# Side-chain substitutions in a minibinder against a DUF6673 protein

The starting design is a 73-residue minibinder that lays two helices across a largely helical face of its target, a DUF6673 domain-containing protein from Eubacteriales.

Target sequence: MIRILGEEFELDTMDLDVSENIEKEMNRVPERLNNINGNVTRSQAIRETVNIVSDCFNGILGEGASKKIFKDKVNLKLAMKAFEELAIGIREEDAEVEKELDESIKKYSPNRVTRRNSNHQNKKNYNNKHNKK

Starting design: SNLERIADTLLGQAFDTFDELADLDEQIEEVKEAGSGEGAQKIIAELREKASGKVRLYLYLLAKIFSTFISMF

Backbone model:
């Protein structure tokens, strides 16, 4: 469960298709912001930013997600807070999975090299350890 | 973490830029209330040029903030 401005959403961050879509949609936000015409007014910049963030939430969480999160408000601070909560929520879900895996590794090989023990996630998983650069 | 400190610094700069934009908007309105001649229009044009530069900085800072959030996960 990921909570965004008090609204809860299910997001399977370990599913490959979901993970790839998250990366795509979230990376589009700074890309689209960089493409906004710099001659817009302050109010137009706020509106464009909230629209861009809303599109991201709908693309990740499903149609209607941004309406649930933002309701009737077009508010820059809320849009920034929501995006931060999404990023942190994904990180925290990933960290919880990693913590559970580390504890399983300790059960099978206490006090020894944890790297070799990635044999179930890692029977060669993926790794980040290799070539992720 | 370093990423959290970077995001906090950028956020502070973005909100400062946002406040500067609000100030420039107020200054434009004050000039409009004081007069409508060529002198007033020149001052308004200069303030609008400053505001455009601040909008560009603001959008740049926002893009960096969102990129920093993306790097956190």
């Amino acid at each position: 469960m990921i909570r965004i401005l008090g609204e809860e959403f299910e997001l399977d961050t370990m599913d490959l298709d979901v993970s790839e879509n998250i990366e795509k949609e979230m990376n589009r936000v700074p890309e689209r912001l960089n493409n906004i015409n710099g001659n817009v007014t302050r109010s137009q910049a706020i509106r464009e930013t909230v629209n861009i963030v809303s599109d991201c939430f709908n693309g990740i969480l499903g149609e209607g997600a941004s309406k649930k999160i933002f309701k009737d408000k077009v508010n820059l601070k809320l849009a920034m807070k929501a995006f931060e909560e999404l990023a942190i929520g994904i990180r925290e879900e990933d960290a919880e999975v990693e913590k559970e895996l580390d504890e399983s590794i300790k059960k099978y090989s206490p006090n020894r090299v944890t790297r070799r023990n990635s044999n179930h996630q890692n029977k060669k998983n993926y790794n980040n350890k290799h070539n992720k650069k | 973490s370093n990423l959290e400190r970077i995001a906090d610094t950028l956020l502070g700069q973005a909100f400062d830029t946002f406040d500067e934009l609000a100030d420039l908007d107020e200054q434009i309105e004050e000039v409009k209330e004081a007069g409508s001649g060529e002198g007033a229009q020149k001052i308004i044009a200069e303030l609008r040029e400053k505001a455009s530069g601040k909008v560009r900085l603001y959008l740049y800072l926002l893009a960096k903030i969102f990129s920093t959030f993306i790097s956190m996960f």

The binder's second helix supplies most of the interface, setting Phe66 among hydrophobic target side chains, with Leu62, Phe69 and Ile70 nearby. Its first helix runs past target Met80 and Lys77 toward Arg42. All structures and outcomes described here come from computation, and none reflects a measured affinity. Each step modifies the running best, initially the starting design.

## Leu11Tyr

Binder Leu11, in the first helix, rests against target Met80. With tyrosine in its place, predicted binding is essentially unchanged, and leucine stays. The ring meets the same methionine, suggesting that its extra bulk finds nothing more to engage.

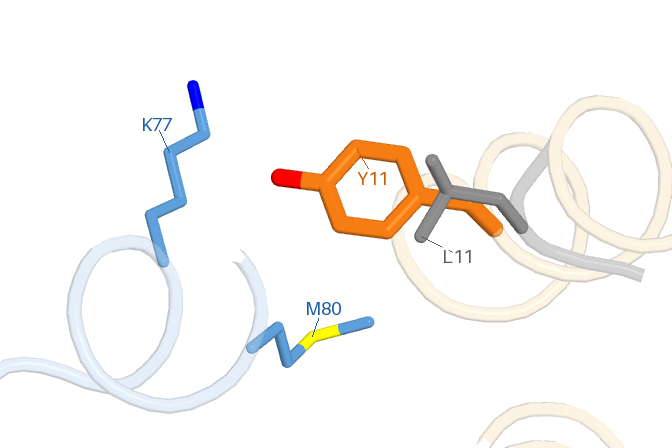
Leu11Tyr beside target Lys77 and Met80, with the old side chain in gray, the new one in orange and target residues in blue. In every panel, a dashed line is a polar contact in that particular model; some don't hold up in repeat predictions, and the text doesn't count them.

## Phe66Asp

Binder Phe66 sits among target Val29, Pro30, Leu33, Val53, Met80 and Phe83. The aspartate variant is a poorer predicted binder and is set aside. It cannot be placed reliably on the target, probably because a short, charged side chain both vacates the hydrophobic pocket and is costly to remove from water.

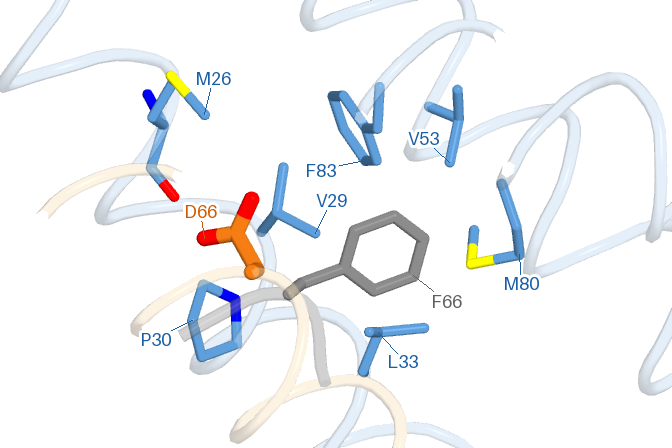
Phe66Asp with target Met26, Val29, Pro30, Leu33, Val53, Met80 and Phe83.

## Tyr58Arg/Phe66Arg

Arginine replaces both binder Tyr58, which lies against target Ala45 and Leu76, and Phe66 in its pocket. Predicted binding is weaker, so both aromatic residues remain. The bound arrangement is uncertain. Placing charges against nonpolar surfaces is a plausible cause, though the two effects cannot be separated.

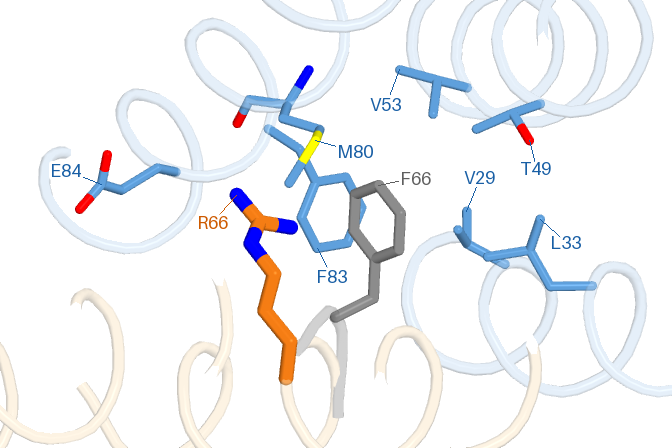
Phe66Arg, with the variant overlaid on the earlier design's pose, near target Val29, Leu33, Val53, Met80 and Phe83.

## Arg56Lys

Binder Arg56, in the second helix, touches Gly38 in a target loop. The modelled interface improves with lysine, and this variant becomes the running best. Lysine keeps both the positive charge and the Gly38 contact, so the contacts do not explain the gain.

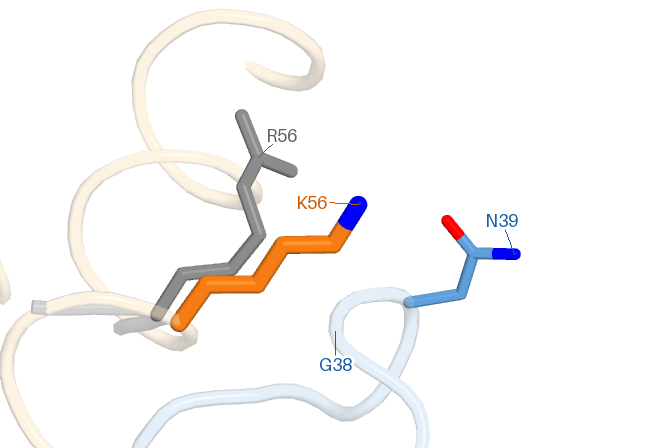
Arg56Lys next to target Gly38 and Asn39.

## Phe18Leu

In the first helix, binder Phe18 contacts target Arg42, Ile46 and Leu76. Leucine makes predicted binding much stronger and is carried forward. It retains Arg42 and Ile46, while binder Phe15 picks up target Leu76 and binder Asp25 reaches target Thr41. The smaller side chain may let the helix settle more favorably. That apparently outweighs a lost hydrogen bond from binder Ser52 to the target Gly38 backbone and the approach of two like charges, binder Glu4 and target Glu84.

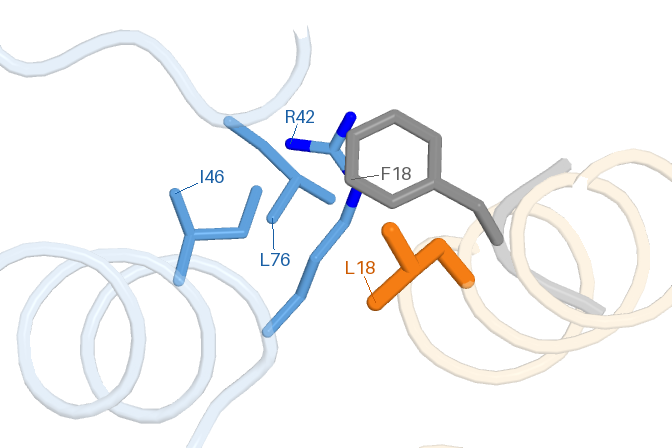
Phe18Leu among target Arg42, Ile46 and Leu76.

## Phe73Gln

The binder's C-terminal Phe73 lies against target Ile22, Met26, Ala87, Ile90 and Arg91. The glutamine variant is expected to be a stronger binder and takes over as the running best. Gln73 keeps only Ala87 and Ile90, while binder Phe66 gains target Thr49. A flexible polar residue may suit this chain end better than a bulky ring, despite touching less of the target.

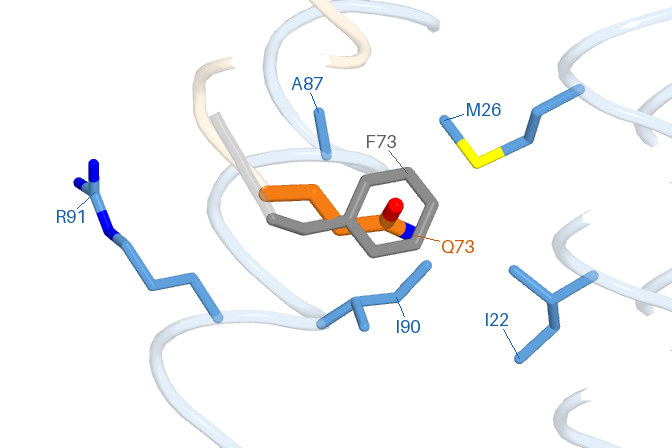
Phe73Gln with target Ile22, Met26, Ala87, Ile90 and Arg91.

## Asp25Arg

Binder Asp25, in the first helix, touches target Thr41 and hydrogen-bonds to the backbone of target Arg42. With arginine, the modelled interface deteriorates sharply, and the substitution is dropped. No dependable binding geometry emerges. Arginine's side chain cannot accept a backbone hydrogen bond as a carboxylate does, and it probably also repels target Arg42.

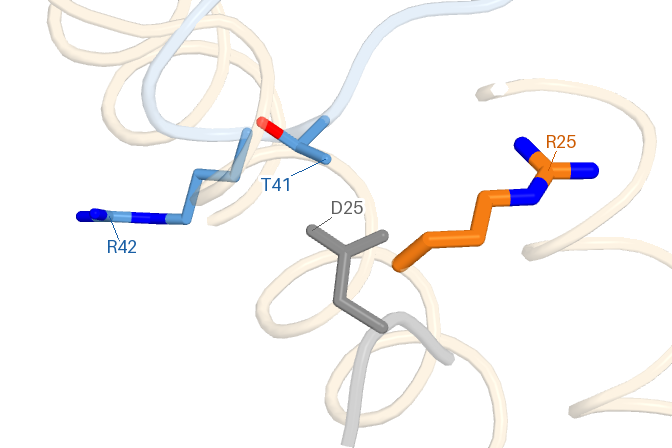
Asp25Arg, superimposed on the earlier design's pose, beside target Thr41 and Arg42.

## Leu21Ile

Binder Leu21 leans on target Arg42 from the first helix. Exchanging it for isoleucine leaves predicted binding about the same, and the running best stands. The Arg42 contact persists, although binder Phe66 loses target Thr49. Either branching pattern seems able to cover the arginine's aliphatic stem.

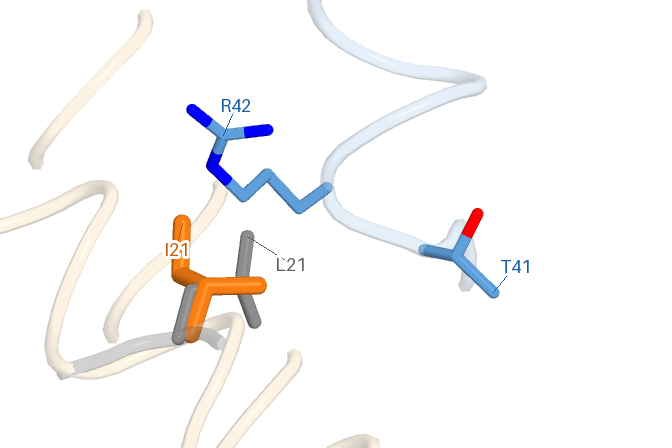
Leu21Ile near target Thr41 and Arg42.

## Phe15Met

Methionine replaces binder Phe15, whose ring covers target Leu76 and Lys77. The variant is a comparable predicted binder and is not adopted. Methionine only grazes those residues, which suggests that close packing here contributes little.

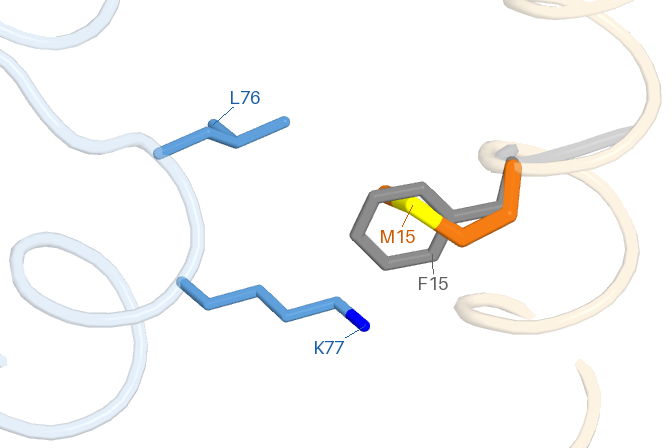
Phe15Met alongside target Leu76 and Lys77.

## Phe69Tyr

Binder Phe69, in the second helix, meets target Met80, Phe83 and Glu84. Tyrosine makes no appreciable difference to predicted binding, so phenylalanine is kept. The ring holds the same partners, while binder Leu59 slips away from target Leu33. The added hydroxyl appears to be tolerated without forming a useful bond.

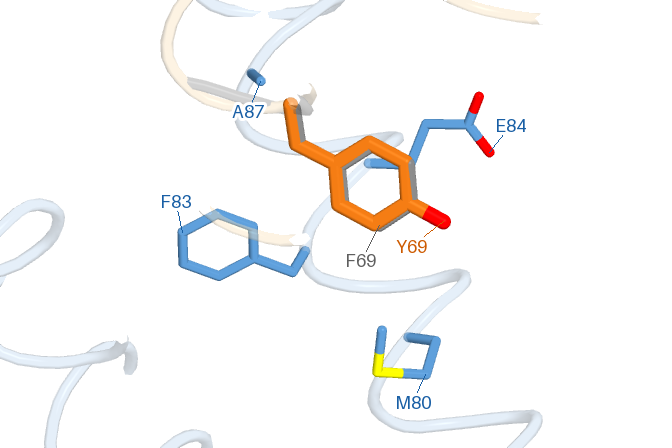
Phe69Tyr with target Met80, Phe83, Glu84 and Ala87.

## Phe66Tyr

The same exchange is made at binder Phe66, now surrounded by target Val29, Leu33, Thr49, Val53, Met80 and Phe83. Predicted binding is weaker, and the running best is retained. Tyrosine keeps these neighbors except Thr49, which binder Leu62 now touches. The likely cost is burying a hydroxyl in a nonpolar pocket, consistent with the results for charged residues here.

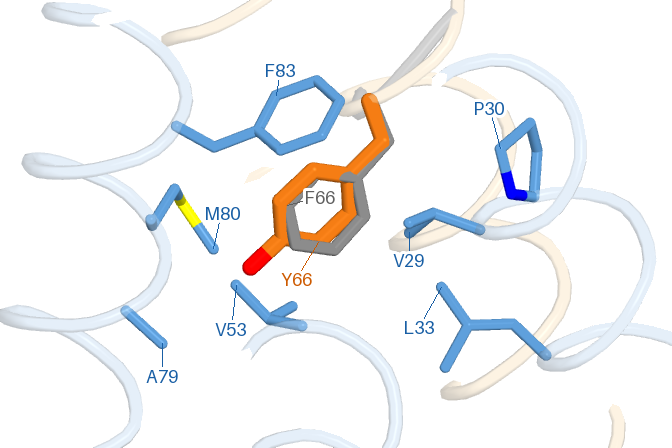
Phe66Tyr amid target Val29, Pro30, Leu33, Val53, Ala79, Met80 and Phe83.

## Leu11Met/Asp25Glu

This step lengthens two binder side chains: Leu11, against target Met80, and Asp25, at target Thr41 and the Arg42 backbone. The result is a better predicted binder, and both substitutions enter the running best.

Met11 stays on Met80, while Glu25 preserves the hydrogen bond and shifts its packing from Thr41 to Arg42. Binder Phe15 and Leu62 gain target Met80 and Thr49, respectively, and the backbone of binder Leu18 hydrogen-bonds to target Arg42. Greater reach may improve the fit at either site, but neither substitution can be credited alone.

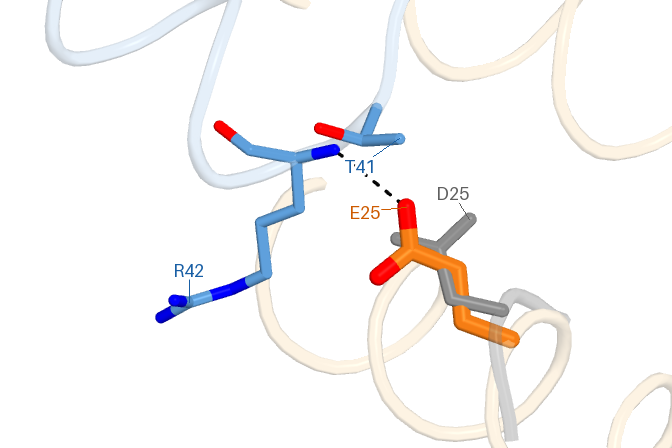
Asp25Glu beside target Thr41 and Arg42.

## Leu18Lys

Binder Leu18 nestles against target Arg42 and Ile46, with its backbone bonded to the arginine. The modelled interface deteriorates when lysine takes its place, so leucine remains. Lys18 still touches Arg42 but loses the hydrogen bond and Ile46. Binder Phe15 and Tyr58 both lose target Leu76, and Tyr58 loses its hydrogen bond to target Thr49. Repulsion between Lys18 and Arg42 probably contributes, and new contacts along the binder's second helix do not compensate.

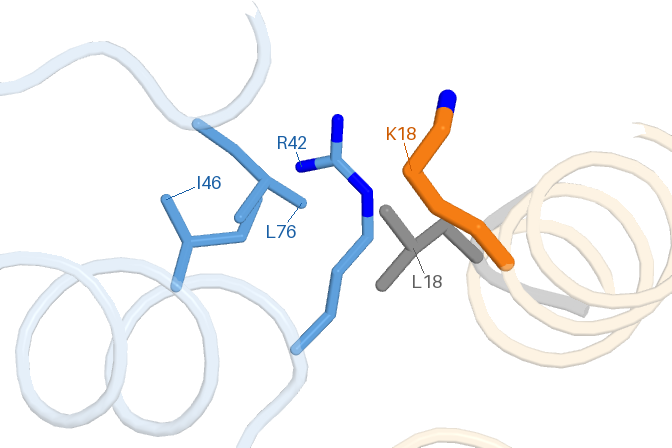
Leu18Lys with target Arg42, Ile46 and Leu76.

## Leu62Ala

Binder Leu62, which contacts target Thr49 and Met80, is shortened to alanine. Predicted binding holds roughly steady, and the running best is unchanged. Alanine merely brushes target Leu33, and binder Leu18 loses its packing against target Arg42. Although centrally placed, the Leu62 side chain seems dispensable.

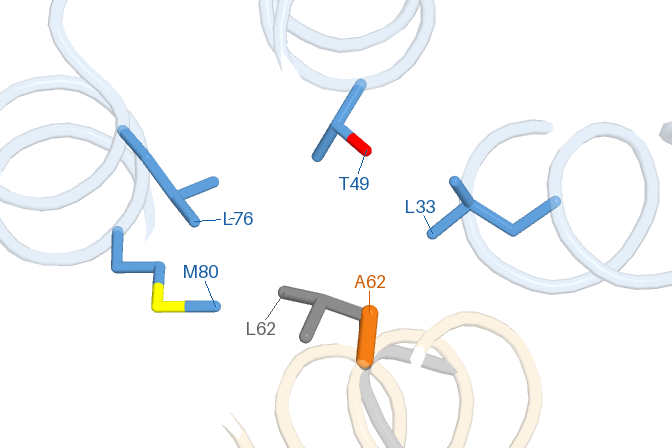
Leu62Ala among target Leu33, Thr49, Leu76 and Met80.

## Phe69Val/Gln73Trp

Valine replaces binder Phe69, on target Met80, Phe83 and Glu84, and tryptophan replaces binder Gln73, now on target Met26, Ala87 and Ile90. This variant is expected to be a weaker binder and is discarded. Val69 retains only Phe83, while Trp73 spreads over target Ile22, Glu23, Met26, Ile90 and Arg91. Binder Leu62 and Phe66 lose target Thr49, and binder Phe15 loses target Met80. The missing ring at position 69, the added bulk at 73, or both could be responsible.

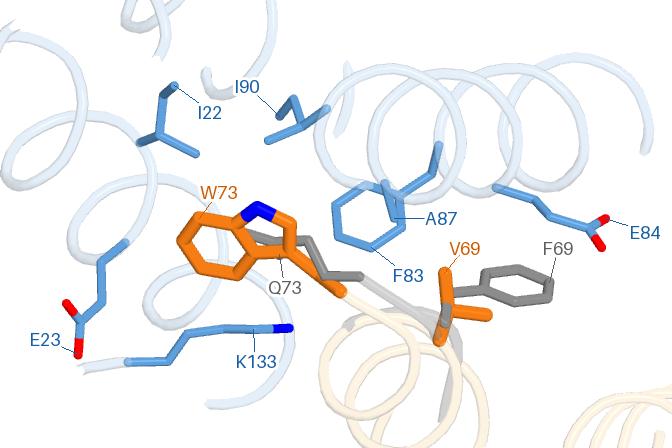
Phe69Val/Gln73Trp with target residues including Ile22, Glu23, Phe83, Glu84, Ala87 and Ile90.

## Tyr58Phe

Binder Tyr58 rests on target Ala45 and Leu76 and hydrogen-bonds to target Thr49. Removing its hydroxyl yields a similar predicted binder, so tyrosine stays. Phenylalanine keeps both nonpolar contacts, binder Lys56 bonds to the target Asn34 backbone, and binder Leu62 moves from target Met80 to Leu76. The hydroxyl's bond may be minor, or offset by these adjustments.

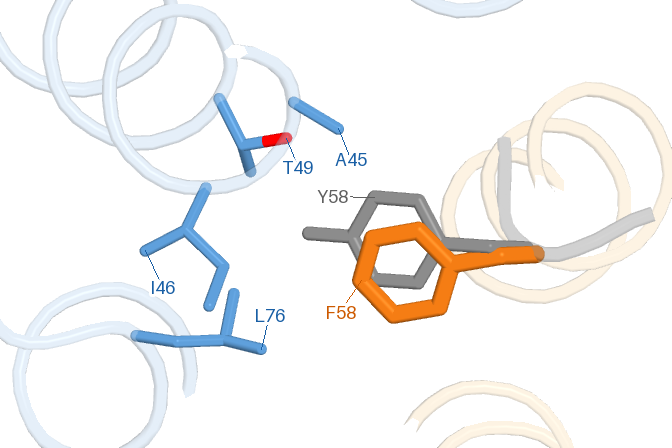
Tyr58Phe near target Ala45, Ile46, Thr49 and Leu76.

## Ile70Leu

Binder Ile70, in the second helix, touches target Met26, Pro30 and Phe83. With leucine the modelled interface fares about equally, and isoleucine is retained. Leucine keeps those partners and adds target Asn27, while binder Met72 reaches target Ile88. Either aliphatic shape appears adequate for this surface.

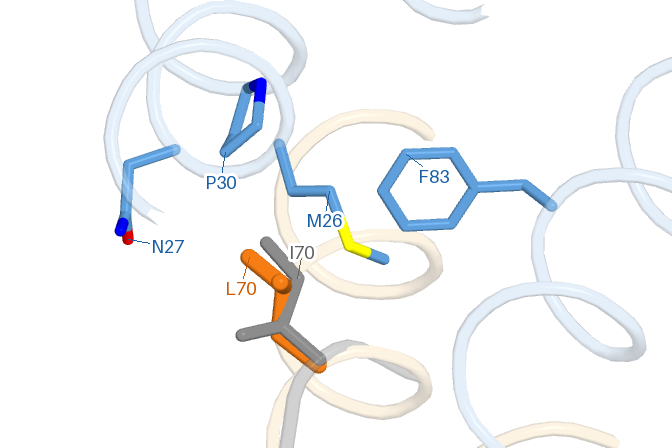
Ile70Leu against target Met26, Asn27, Pro30 and Phe83.

## Leu11Met/Phe18Leu/Asp25Glu/Arg56Lys/Phe73Gln

The best design overall combines these five substitutions. Its predicted binding is much stronger than that of the starting design, and its interface is modelled with confidence.

Final sequence: SNLERIADTLMGQAFDTLDELADLEEQIEEVKEAGSGEGAQKIIAELREKASGKVKLYLYLLAKIFSTFISMQ

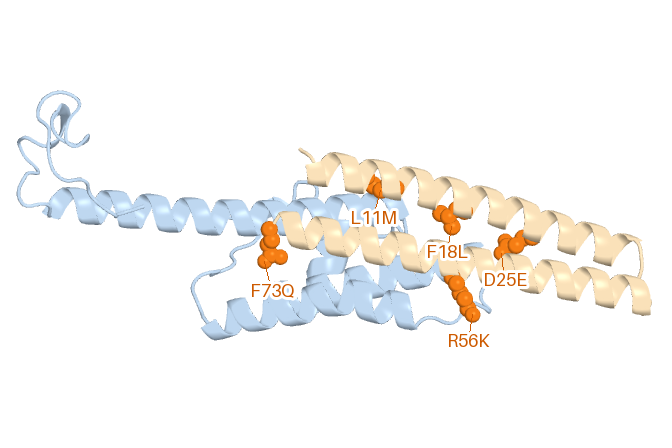
The whole final complex, with the target in pale blue, the binder in pale orange and side chains that differ from the start as orange spheres.

## What the target asks of a binder

The predictions favor phenylalanine at binder position 66, filling the target pocket lined by Val29, Leu33, Val53, Met80 and Phe83. Around target Arg42, they favor leucine over phenylalanine or lysine at binder position 18, and an acidic residue at 25 to accept a backbone hydrogen bond. Glutamate there is preferred in combination with binder Met11. Lysine outperforms arginine at binder position 56, and glutamine outperforms phenylalanine at 73.

Other binder positions allow more freedom: 15, 21 and 70 accept the similar hydrophobic residues tried, 58 and 69 take phenylalanine or tyrosine, and 62 tolerates alanine. The predictions argue against charge or even a hydroxyl at 66, positive residues at 18 or 25 beside target Arg42, and the pairing of valine at 69 with tryptophan at 73.